# Mutating a minibinder against FCHO1

The target is human F-BAR domain only protein 1 (FCHO1).

Target sequence: MSYFGEHFWGEKNHGFEVLYHSVKQGPISTKELADFIRERATIEETYSKAMAKLSKLASNGTPMGTFAPLWEVFRVSSDKLALCHLELTRKLQDLIKDVLRYGEEQLKTHKKCKEEVVSTLDAVQVLSGVSQLLPKSRENYLNRCMDQERLRRESTSQKEMDKAETKTKKAAESLRRSVEKYNSARADFEQKMLDSALRFQAMEETHLRHMKALLGSYAHSVEDTHVQIGQVHEEFKQNIENVSVEML

Starting binder: SPDKITELKNLIRKLEDILNQAREGNPETLDDAFEKVAELMELIIDALLQTGDEDAIMKALDALFQAIRAVSELRDKLEG

Modelled complex:
Amino acid sequence: MSYFGEHFWGEKNHGFEVLYHSVKQGPISTKELADFIRERATIEETYSKAMAKLSKLASNGTPMGTFAPLWEVFRVSSDKLALCHLELTRKLQDLIKDVLRYGEEQLKTHKKCKEEVVSTLDAVQVLSGVSQLLPKSRENYLNRCMDQERLRRESTSQKEMDKAETKTKKAAESLRRSVEKYNSARADFEQKMLDSALRFQAMEETHLRHMKALLGSYAHSVEDTHVQIGQVHEEFKQNIENVSVEML
Amino acid sequence: SPDKITELKNLIRKLEDILNQAREGNPETLDDAFEKVAELMELIIDALLQTGDEDAIMKALDALFQAIRAVSELRDKLEG
């Protein structure tokens, strides 16, 4: 197929090797995403714990005079902020489980691809053997044909002519079998390579789809938390306003 | 086995050279190119089995696939 030969996958490093290299990076990028989200969850948890501790210290050391009601509003708001970040920590921890579950499925598919490589290498070995046999079978047949024609020109006995004819027929059958073996081995190898390429393409599509969904879930979780934080701050501002100076 | 990876790269380059010569040659050289490709395939397989480097294996398989397709295409073109 001329389309596949010269121009099918463009210039350098296209085709089967390019697909394989891309597939190989999939598990690496999945692990890197999990590691990133894990570090982000640690950041959020640290913030939550530090804010909760700060709020607790404020309860223990706060003056009780006329400022006390306003200080309590401040302390409660700080506690609610800590809870927002704790909730994000938990959402991110759950998302890490989803990333790792996808990573397990990736590894199973990658293992299957490795098993296919062994089968493909076996097909190459068979093809190599029959490819070396074919020229020898053709040469033997041609030599038997030349022997038969030489004996005919020399007016050789019918017994020798019958012997030469038998050798030519045997060589022709051997050549036919060699051609059949080559065609079968070539088709098997080609089919295994095409099947692997299609599997690699499907794996890449699946990987992009899963990574987009996982990043989408990350973005949604962070967005939801930021909305909640904004609500906490708005409530804080309202509660400050609600504390009357005349209550002295 | 850096020595085996170097051997594999050299065998692949030699395979590519034979195919380029076959593309420029006449029909009389096609059987010679086919025979040399078959011999190189066996050597490449032996080197592959002794490495264990997946990247080298995939590169060799891609090269062999391209070589076999190129030889088959040339044969079809010359036979009509």

Nothing here is measured in the lab: the structures and all changes in binding are computed predictions.

Step 1. The binder mutations E42→S/L61→D bring a large predicted loss. In the starting design, E42 on helix 2 hydrogen-bonds to target Q132, and L61 on helix 3 rests against target T120, L121 and M193. The mutant cannot be placed reliably on FCHO1. Burying a charge in that mostly nonpolar patch is a likely cause, though losing E42 may also matter. The start remains the baseline.

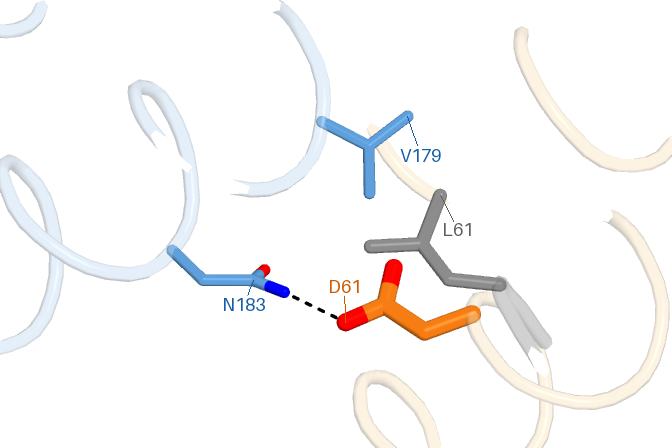
L61→D near target V179 and N183, with the old binder overlaid on the new pose, the old side chain gray, the new one orange and target residues blue. The close-ups each come from a single predicted structure, whose polar contacts are dashed; a bond that most other predictions lack is treated as absent in the text.

Step 2. With F65→V/R69→F, the modelled interaction gets much weaker. On helix 3, F65 ordinarily lies against target F189, E190 and M193, while R69 only grazes E190. No dependable binding arrangement emerges for the mutant. Valine may be too small to replace the ring, but the two effects cannot be separated, and both mutations are dropped.

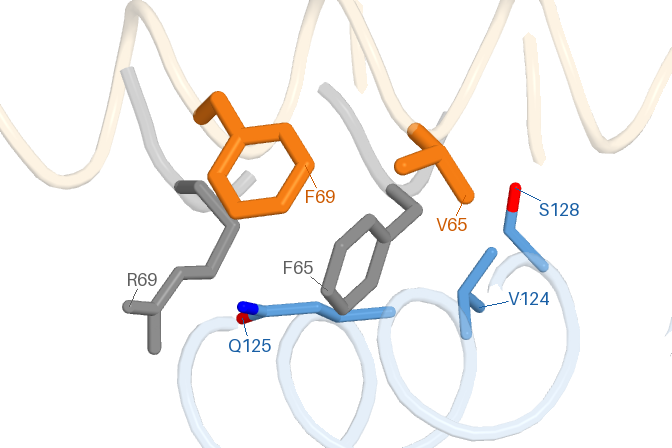
F65→V/R69→F near target V124, Q125 and S128, with the old binder overlaid on the new pose.

Step 3. F34→W/L48→A gives a predicted gain and becomes the baseline. Both sit on helix 2. The larger ring at 34 keeps target Y182 and trades L134 for S131, while alanine gives up leucine's contact with target L121. These contacts alone do not reveal which mutation helps.

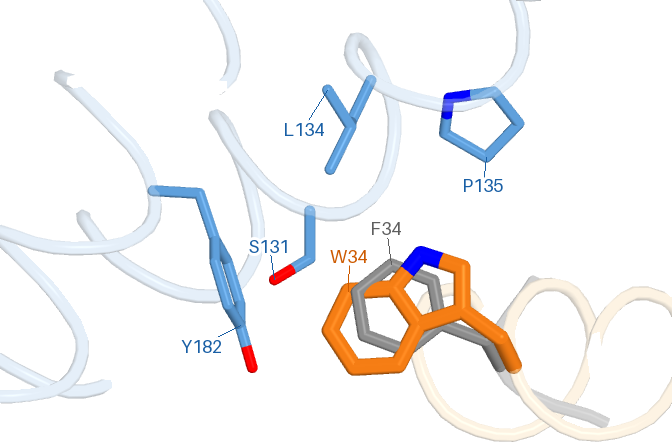
F34→W among target S131, L134, P135 and Y182.

Step 4. E35→L/L64→W produces a large predicted loss and is discarded. In the baseline, E35 leans on target P135, and L64 on helix 3 just reaches target V124 and F189. The mutant's placement is uncertain. Tryptophan may be too bulky here, although the change at 35 could contribute.

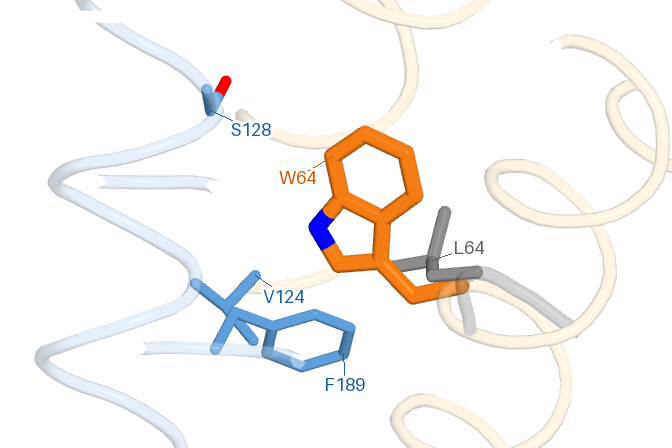
L64→W beside target V124, S128 and F189.

Step 5. T29→E/D31→L leaves predicted binding about the same, so the baseline stands. Position 29 on helix 2 has no lasting target contact either way, and leucine loses aspartate's faint touch on target R138. Elsewhere, binder I12 and E16 pick up target W9 while other contacts lapse.

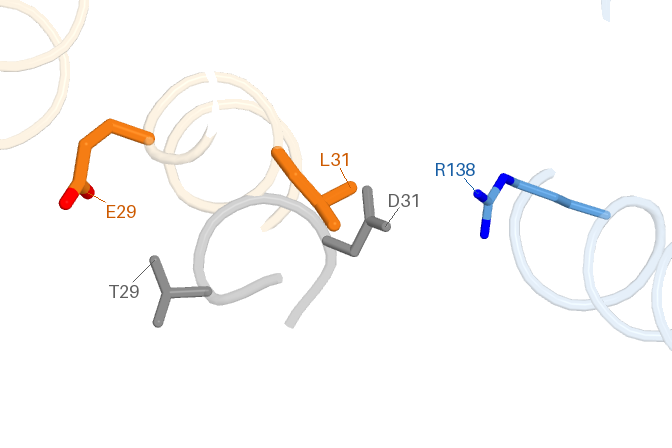
T29→E/D31→L with target R138.

Step 6. D31→L/W34→F/S72→E makes the modelled interaction slightly stronger, and all three are carried forward. L31 only skims target R138, as aspartate does, and the restored F34 does not hold tryptophan's contacts with target S131 and Y182. On helix 3, where serine scarcely reaches target R186, the longer E72 forms a salt bridge with it and a hydrogen bond to Y182. That pairing looks favorable, but this step does not isolate it.

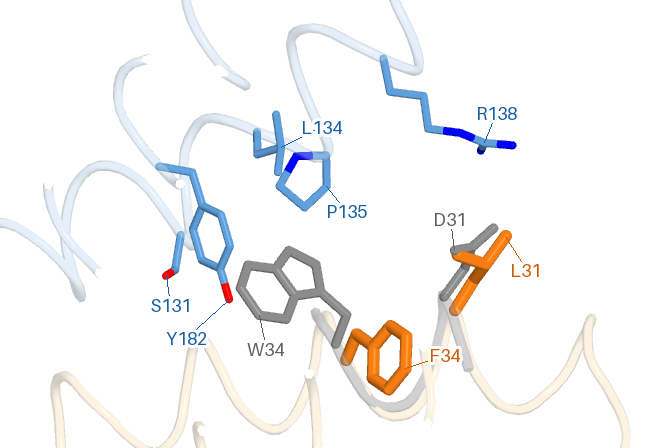
W34→F and D31→L with target S131, L134, P135, R138 and Y182.

Step 7. L31→D/E72→S makes no appreciable predicted difference and is not kept. D31 gains a salt bridge to target R138, perhaps offsetting the lost bonds from E72 to target Y182 and R186. This variant is simply the starting binder with L48→A, which suggests that the alanine accounts for much of the progress so far.

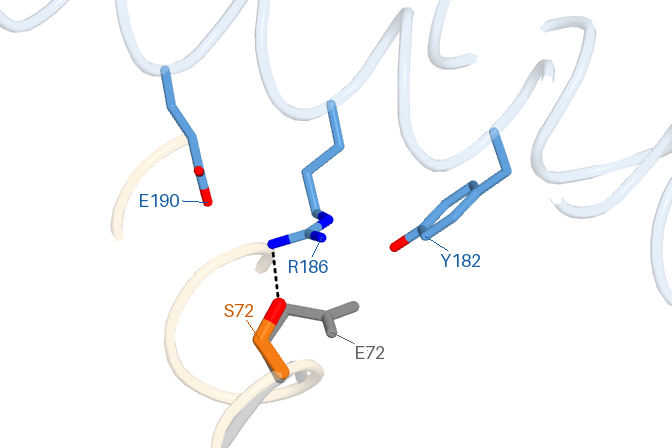
E72→S beside target Y182, R186 and E190.

Step 8. After D32→K, predicted binding holds level and the baseline stays. Neither side chain steadily engages the target from this helix 2 position, which probably explains why reversing the charge is tolerated.

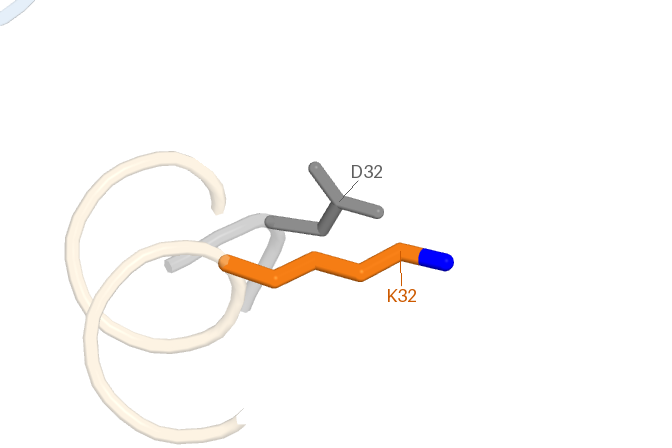
D32→K, with no target residue near enough to draw.

Step 9. R75→M is also neutral in the prediction and is set aside. Arginine on helix 3 merely brushes target Y182, and methionine finds no regular partner, so little seems to depend on this position.

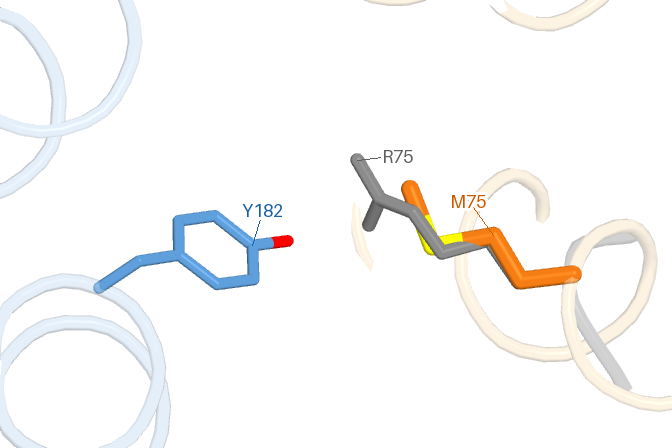
R75→M with target Y182.

Step 10. Under L31→D/M58→L/E72→S, the modelled interaction weakens sharply, and the baseline is retained. D31 has no stable target contact, and S72 again gives up the bonds to target Y182 and R186. Because that pair is neutral in step 7, suspicion falls on M58→L in helix 3. Leucine touches the same target F16, Y20 and V117 as methionine, so the contacts do not explain the loss. Perhaps a flexible, unbranched chain fits there better.

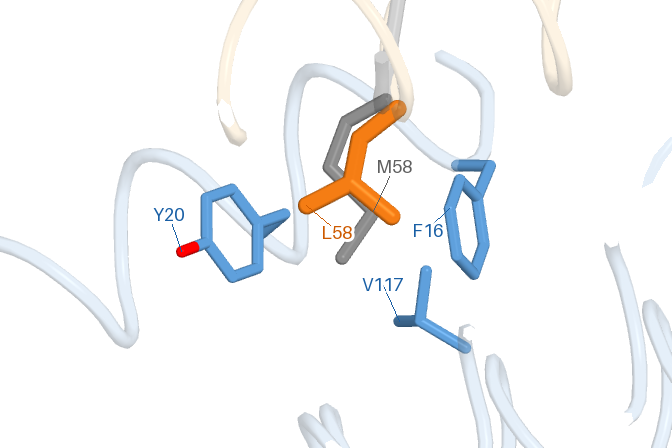
M58→L against target F16, Y20 and V117.

Step 11. N26→D/V37→I/V71→I yields neither a predicted gain nor a loss and is not adopted. The positions lie in a binder loop, helix 2 and helix 3, respectively, and none holds a target contact before or after.

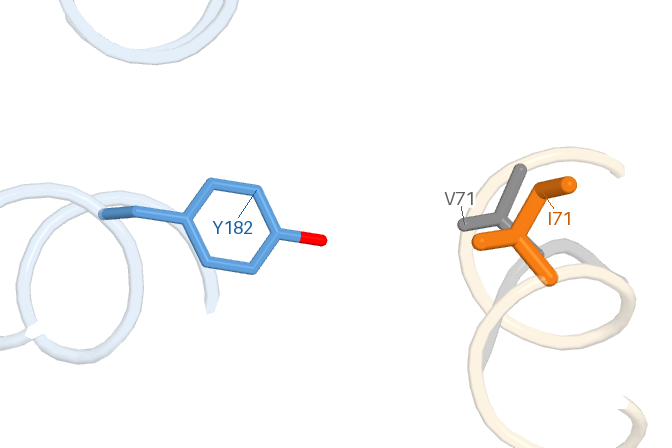
V71→I with target Y182.

Step 12. L31→E/D32→K/V37→I earns a slight predicted gain and becomes the baseline. Where leucine hardly meets target R138, E31 lies against it and forms a salt bridge. K32 and I37 make no steady target contact and appear in earlier neutral steps, so E31 is the likeliest contributor, though it is not tested alone. Meanwhile, binder D55 gains a hydrogen bond to target H21, and binder E72 loses its salt bridge to target R186.

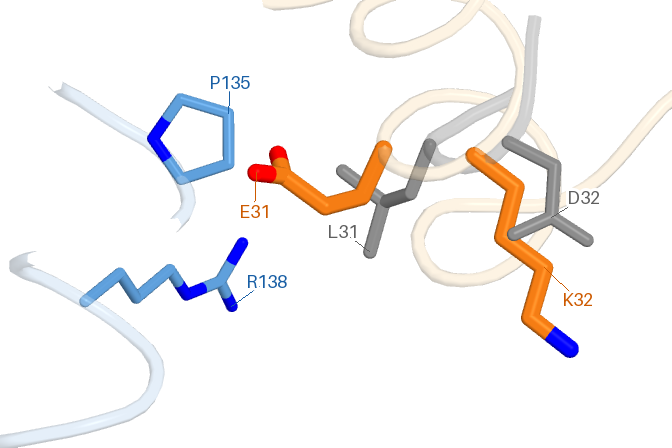
L31→E/D32→K with target P135 and R138.

Step 13. K59→I/R69→M leads to a large predicted loss, and neither helix 3 mutation is kept. Isoleucine still touches target E17 but cannot make lysine's salt bridge to it. Position 69 shifts from target W9 to E190, and binder F34 loses target S131, P135 and Y182. Removing either the charge pair or the arginine against the tryptophan ring could be responsible.

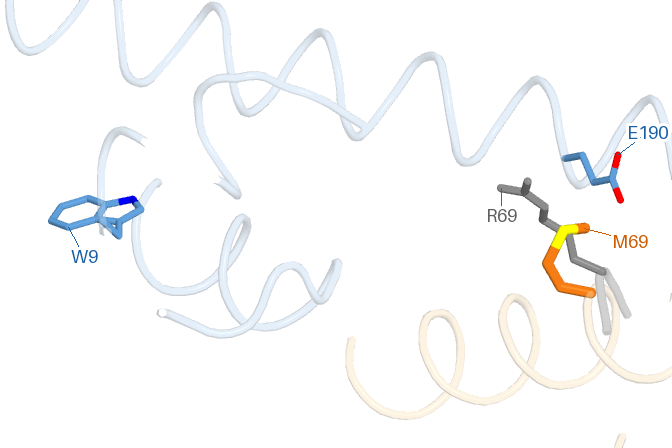
R69→M with target W9 and E190.

Step 14. With N26→D/T29→A/V71→I, the modelled interaction is essentially unchanged, and the baseline stays. None of these side chains, old or new, consistently meets the target. Binder E31 loses its salt bridge to target R138 at no evident cost, a reason for caution in crediting that bridge for step 12.

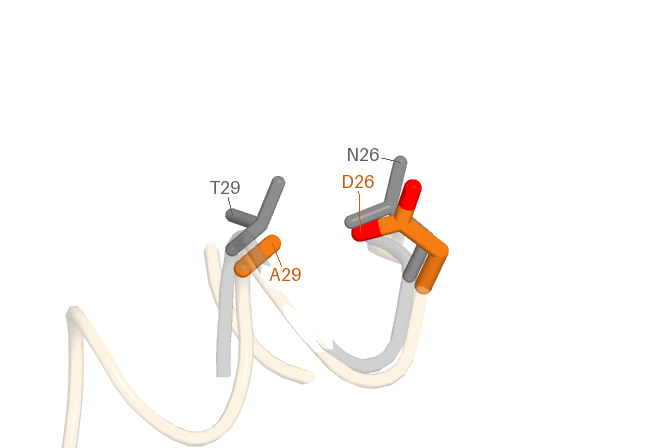
N26→D/T29→A, with no target residue near enough to draw.

The best design comes from step 12 and differs from the start by D31→E/D32→K/V37→I/L48→A/S72→E. Its predicted gain over the start is large, and its interface is modelled with confidence.

Final binder: SPDKITELKNLIRKLEDILNQAREGNPETLEKAFEKIAELMELIIDAALQTGDEDAIMKALDALFQAIRAVEELRDKLEG

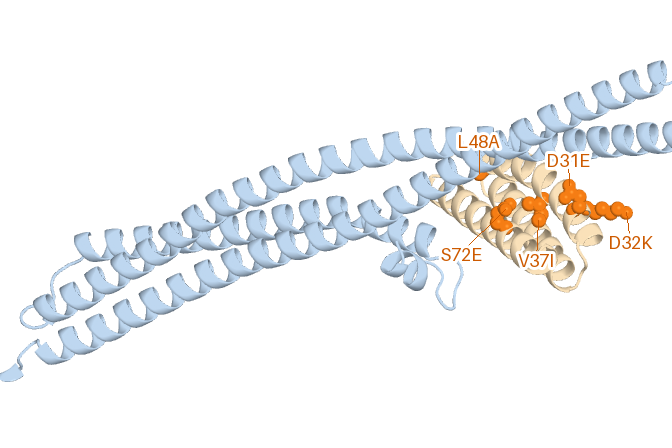
The final complex, with the target pale blue, the binder pale orange and side chains that differ from the start as orange spheres.

Against FCHO1, the predictions favor a nonpolar core on binder helix 3: methionine at 58 against target F16, Y20 and V117, leucine at 61 against target L121 and M193, and an aromatic ring at 65 against target F189 and M193. The case is clearest for M58, since the other two are never separated from their partner mutations. Helix 2 adds packing through F34, M41 and I45, and a small alanine appears preferable to leucine at 48.

Around that core, the favored design matches charges. Binder K59 pairs with target E17, while binder E31, E54, D55 and E72 face target R138, K114, K24 and R186, respectively. Binder R69 rests on target W9. The changes to avoid are those that accompany large predicted losses: leucine at 58, a charge at 61, a small side chain at 65, extra bulk at 64, or nonpolar replacements for K59 and R69 together. Mutating only positions that do not engage the target offers little predicted benefit.